The target is a bacterial protein of the nicotinamide-nucleotide amidohydrolase family, and the sequence used may be a single domain of it. Its site for the binder, a nanobody (VHH), combined a stretch of β-strands, the end of a helix and nearby loops.

Target sequence: MTIEQVLAEKLIAAGWTVAVAESCTGGGLGARITSVPGSSAYFTGGVISYSNAIKTGWLGVEASTIERDGAVSESVAGAMADGVRVRMKSDLGVGITGVAGPDGGSPLKPVGLVFIAVSIHGLIDARRCLFTGDRVAVRASAVETALQMLLAAVDSVHAKES

Starting nanobody: QVQLQESGGGLVQAGGSLRLSCAASGRTSSINIMGWFRQAPGKEREFVAAILVKGGFTNYADSVKGRFTISRDNAKNTVYLQMNSLKPEDTAVYYCAASIKYSRSSDYKYWGQGTQVTVSS

All structures and binding effects described here were computed, and none was measured. Residues are numbered sequentially along each chain, without an antibody numbering scheme.

In the starting model, the nanobody's CDR2 lay along the target strand carrying L123, I124 and D125, while CDR1 and CDR3 reached toward target H158. Each design was built from the current lead and compared with it, beginning with the starting nanobody.

## Design 1: F57->H

Binder F57, in CDR2, rested against target V118, I120, L123, I124, D125 and A153. Replacing it with histidine was predicted to be damaging. The variant had no reliable placement on the target, perhaps because a smaller, polar ring suited this mostly hydrophobic patch poorly.

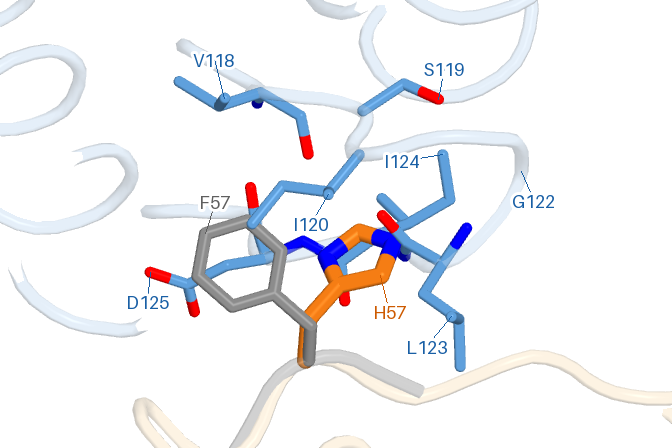
F57->H overlaid on the lead's pose near target V118, I120 and L123, with the old side chain gray, the new one orange and target residues blue. Throughout, dashed lines are the polar contacts of just the one model drawn; the text counts only contacts that most of the models share.

## Design 2: G56->E

Binder G56, also in CDR2, only grazed target I124. With glutamate there, computed binding went down. E56 brushed target I124 and D125, and binder Y102 lost its hydrogen bond to the target's H158 backbone. Placing a carboxylate near the acidic D125 may have caused repulsion.

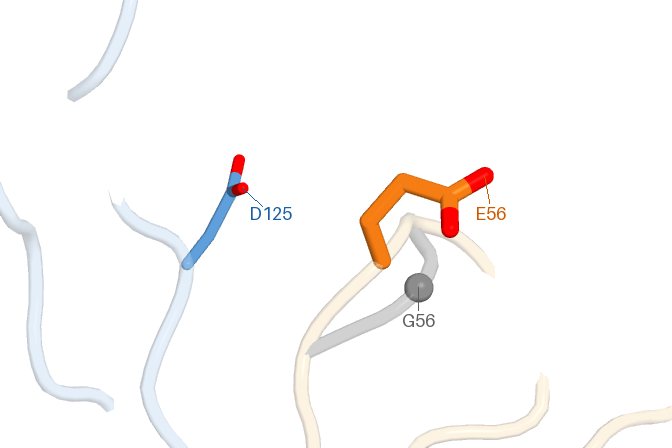
G56->E beside target D125.

## Design 3: F57->R

Arginine replaced the binder ring that covered the patch around target I120 and L123. The result was a large predicted loss. No dependable complex emerged, plausibly because burying a charge among aliphatic side chains is costly, even with target D125 nearby.

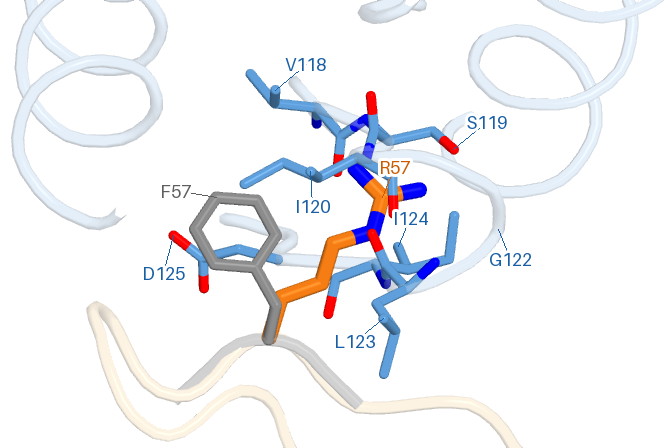
F57->R overlaid on the lead's pose, with target I120, L123 and D125.

## Design 4: F57->Q

Binder F57, which spanned the target's strands and helix residue A153, became glutamine. Computed binding went down sharply, and the nanobody's position was uncertain. A neutral amide probably could not stand in for a broad nonpolar face.

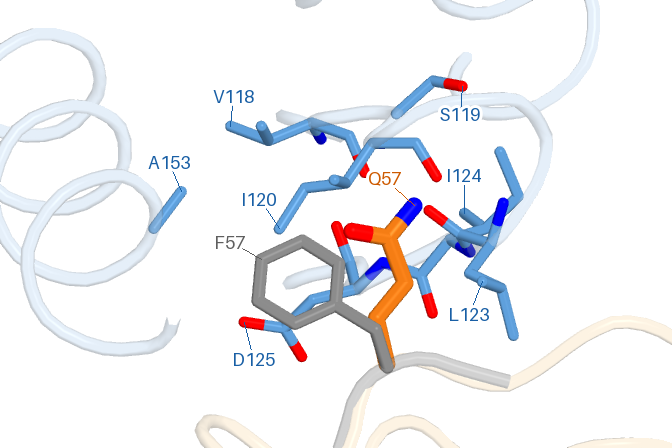
F57->Q in the lead's pose, among target V118, I120, L123 and A153.

## Design 5: N59->F

In CDR2, binder N59 hydrogen-bonded to the backbone of target G122 and lay against G122 and L123. Phenylalanine here was predicted to be very damaging. The model gave no trustworthy contacts, but the ring could not have kept that hydrogen bond and may have been too bulky.

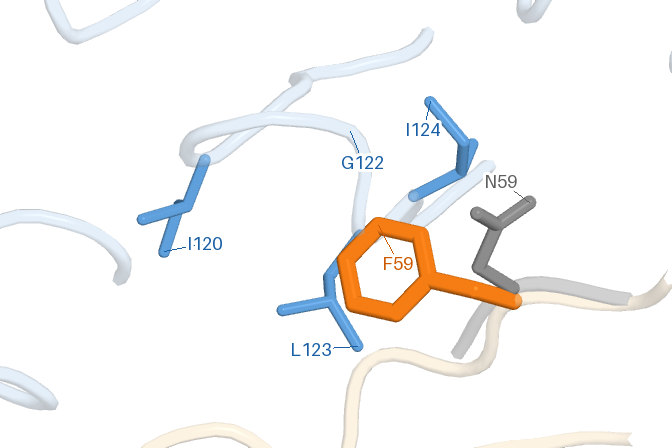
N59->F overlaid on the lead's pose near target G122 and L123.

## Design 6: K54->V

Valine replaced binder K54, a CDR2 residue that leaned on target S156. This brought a predicted loss. V54 touched target S156, A159 and K160, and binder N32 also reached K160, but binder N32 and Y102 both lost their hydrogen bonds to target H158. The added packing apparently did not make up for the rearrangement or the removed charge.

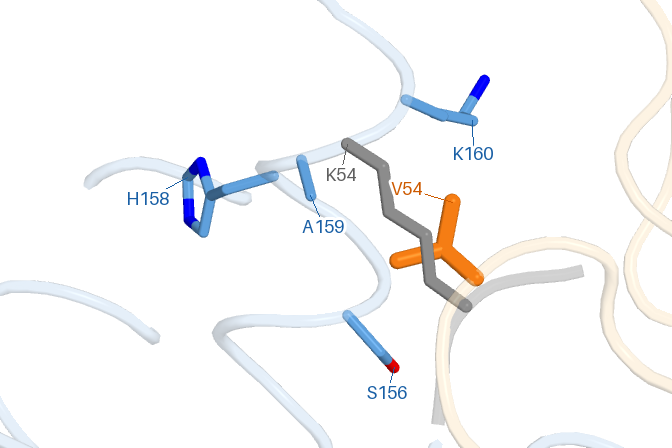
K54->V with target S156, H158, A159 and K160.

## Design 7: N59->H

Histidine took the place of binder N59, the hydrogen-bond partner of target G122. Computed binding fell steeply, with no well-defined binding mode. Histidine can form hydrogen bonds, so this result and the phenylalanine one suggested that a ring fitted poorly so near the target's backbone.

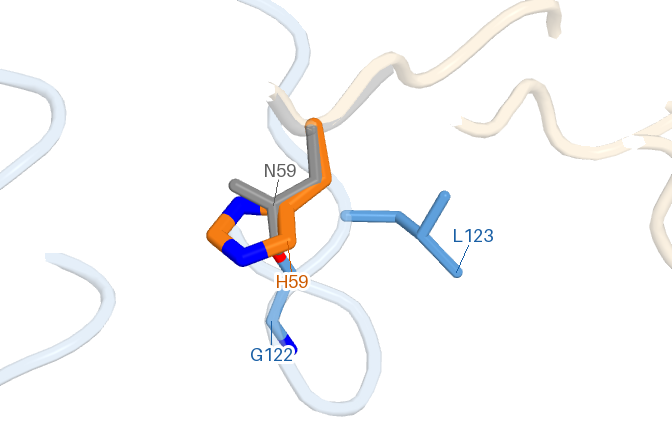
N59->H in the lead's pose, beside target G122 and L123.

## Design 8: T58->P

Binder T58 joined CDR2 to target I124 through a hydrogen bond between their backbones. Substituting proline gave a large predicted loss, and the complex could not be modelled with confidence. Proline lacks an amide hydrogen and restricts the backbone, either of which could have disrupted this strand-like pairing.

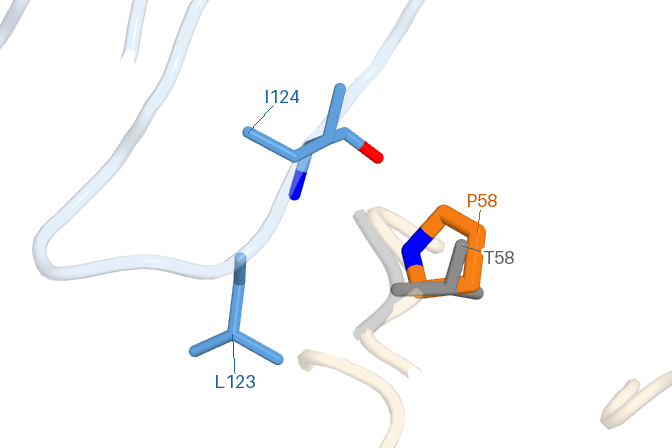
T58->P overlaid on the lead's pose, with target L123 and I124.

## Design 9: S103->R

Binder S103, in CDR3, had no consistent contact with the target. Arginine was predicted to be tolerated, leaving computed binding about level. R103 skimmed target H121, and binder R104 came to rest on the same residue. These peripheral contacts seemed to add little, and the substitution was not kept.

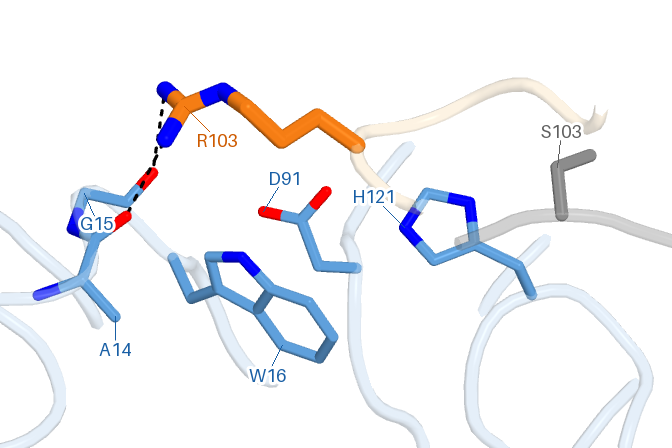
S103->R with the old binder overlaid on the new pose, near target W16, D91 and H121.

## Design 10: N32->K

In CDR1, binder N32 touched target H158 and hydrogen-bonded to it. With lysine in its place, computed binding went up, and this design became the current lead. K32 found no stable partner, and binder Y102 lost its hydrogen bond to the H158 backbone. The contacts did not explain the gain, though they suggested that bonds to H158 were dispensable.

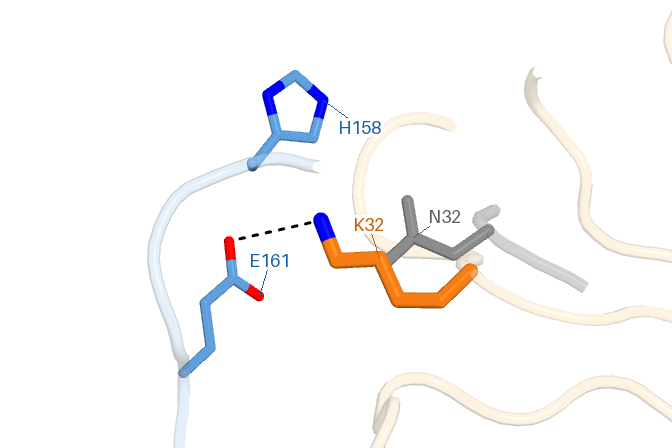
N32->K with target H158 and E161.

## Design 11: F57->V

With K32 carried forward, valine replaced binder F57 on the patch around target V118, I120 and L123. The substitution was predicted to be severely damaging, and no convincing placement was found. Although hydrophobic, valine was probably too short to fill the ring's space.

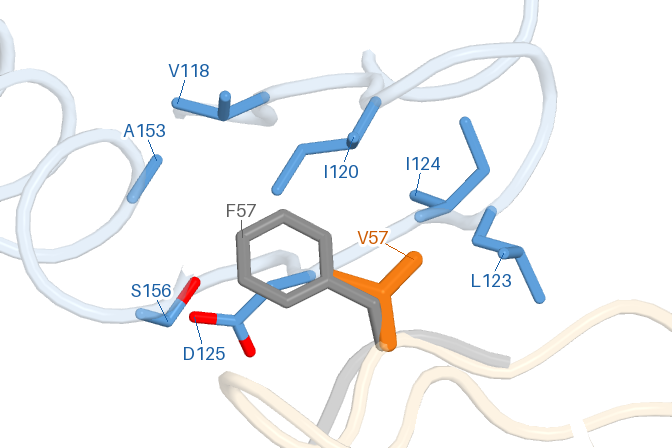
F57->V overlaid on the lead's pose, among target V118, I120, L123 and A153.

## Design 12: F57->M

Methionine was substituted for binder F57, whose ring reached from target L123 to A153. A large predicted loss followed, with the binding geometry unresolved. A flexible nonpolar chain likely lacked the flat, rigid surface that fitted here.

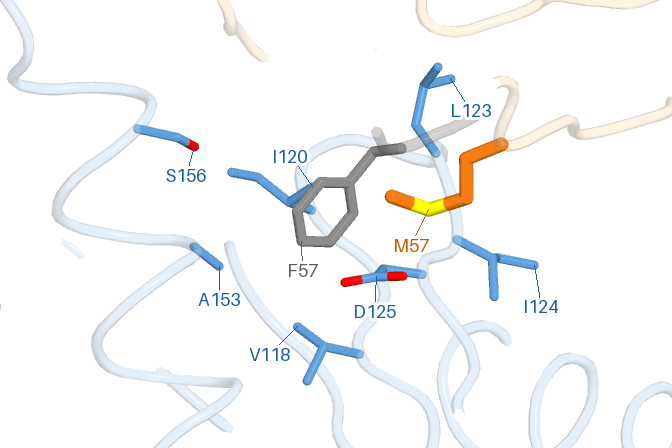
F57->M with target I120, L123 and A153.

## Design 13: F57->S

Binder F57, seated on target I120, L123 and their neighbours, was shortened to serine. Computed binding dropped a long way, and the nanobody had no clear position. A small hydroxyl side chain would presumably have left most of the patch uncovered.

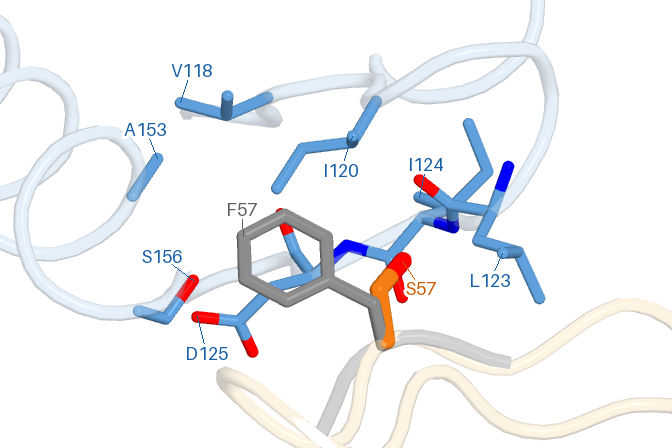
F57->S in the lead's pose, near target V118, I120 and L123.

## Design 14: F57->Y

Tyrosine added a hydroxyl to the binder ring lying on target V118, I120, L123, I124, D125 and A153. This was predicted to be strongly damaging. Y57 touched all the same residues, so the contacts alone offered no explanation. The hydroxyl may have been crowded, or buried without a partner.

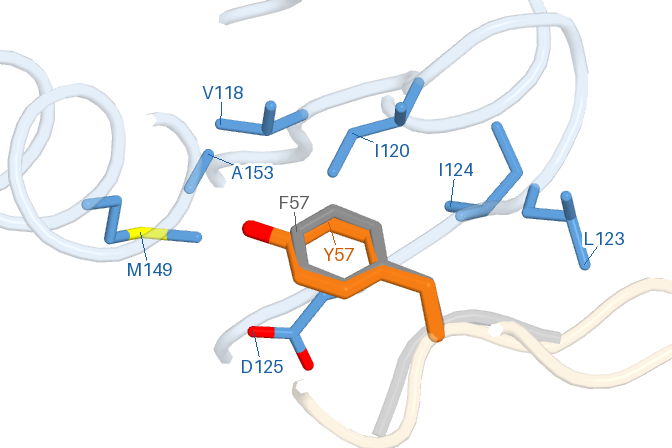
F57->Y among target V118, L123, D125, M149 and A153.

## Design 15: L52->F

Binder L52, in CDR2, sat against target L123. Enlarging it to phenylalanine sent computed binding far down. No reliable arrangement was obtained, possibly because the extra bulk kept CDR2 from settling along the target strand.

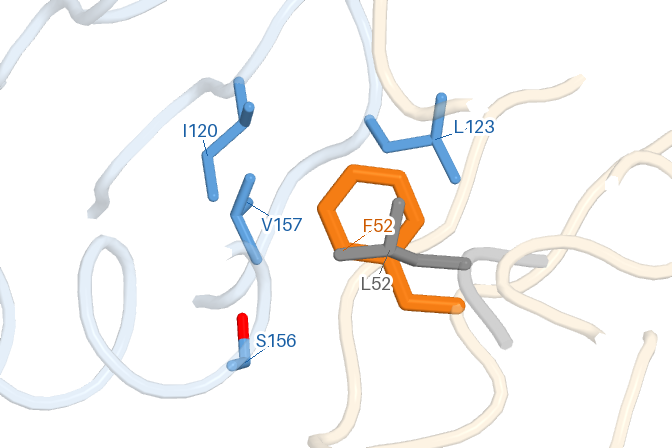
L52->F with target I120, L123, S156 and V157.

## Design 16: Y102->V

In the current lead, binder Y102 of CDR3 lay against target W16 and V157. Valine produced a large predicted gain, making this design the current lead. V102 kept both contacts, while binder R104 gained a backbone hydrogen bond to target H121 and binder N59 settled against target G122. The compact side chain may have let the neighbouring loops sit closer while preserving hydrophobic contact.

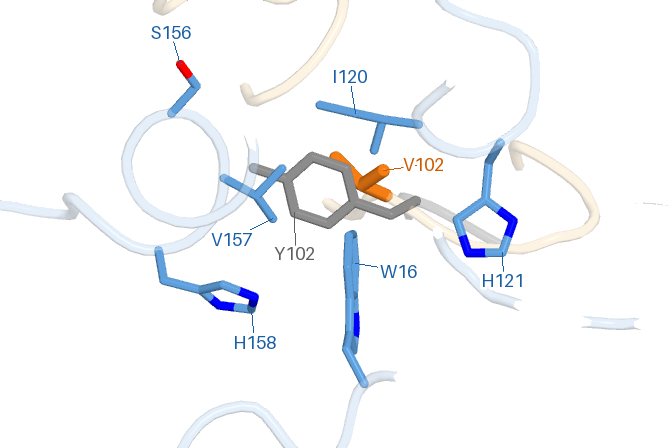
Y102->V with target W16, H121 and V157.

## Design 17: F57->L

With K32 and V102 in place, leucine replaced binder F57, which still contacted target V118, I120, L123, I124, D125 and A153. The predicted loss was large. L57 no longer reached V118 or A153, although it kept the rest, suggesting that it was too small to bridge the strands and helix.

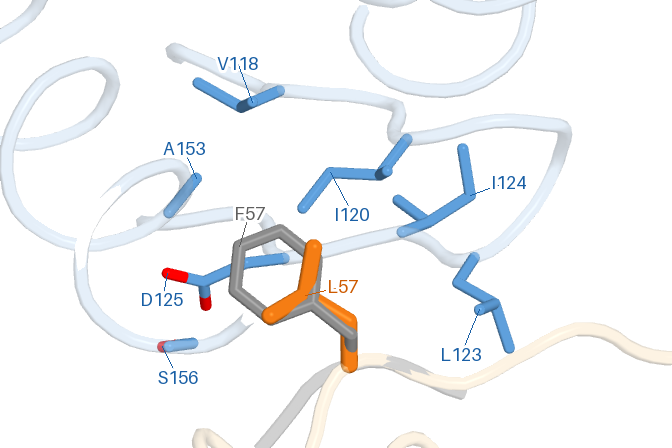
F57->L among target V118, I120, L123 and A153.

## The resulting design and its interface

The best design overall was design 16, carrying N32->K/Y102->V. Its computed binding was far above that of the starting nanobody, and its interface was predicted with confidence.

Final nanobody: QVQLQESGGGLVQAGGSLRLSCAASGRTSSIKIMGWFRQAPGKEREFVAAILVKGGFTNYADSVKGRFTISRDNAKNTVYLQMNSLKPEDTAVYYCAASIKVSRSSDYKYWGQGTQVTVSS

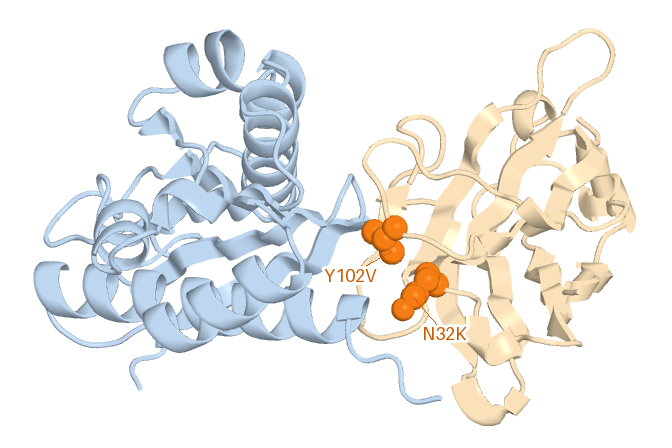
The whole final complex, with the target pale blue, the binder pale orange and the N32->K/Y102->V side chains as orange spheres.

The predictions favored an interface centred on CDR2, with phenylalanine at binder position 57 covering the patch around target V118, I120, L123 and A153. Every replacement tried there, whether polar, charged, aliphatic or aromatic, was a predicted loss. Beside it, they favored a backbone at binder 58 able to pair with target I124, asparagine at binder 59 against target G122, and leucine at binder 52, which shared target L123 with binder I33.

Around that core, the models preferred compact, hydrophobic valine to tyrosine at binder 102, facing target W16 and V157, with binder R104 engaging target K89 and H121. They also favored lysine at binder 32 and 54. In the final model, K32 hydrogen-bonded to the backbone of target V157, and K54 lay on target S156 and A159. On these predictions, the binder changes to avoid were replacing F57, rings at 52 or 59, proline at 58, valine at 54 and glutamate at 56 near target D125.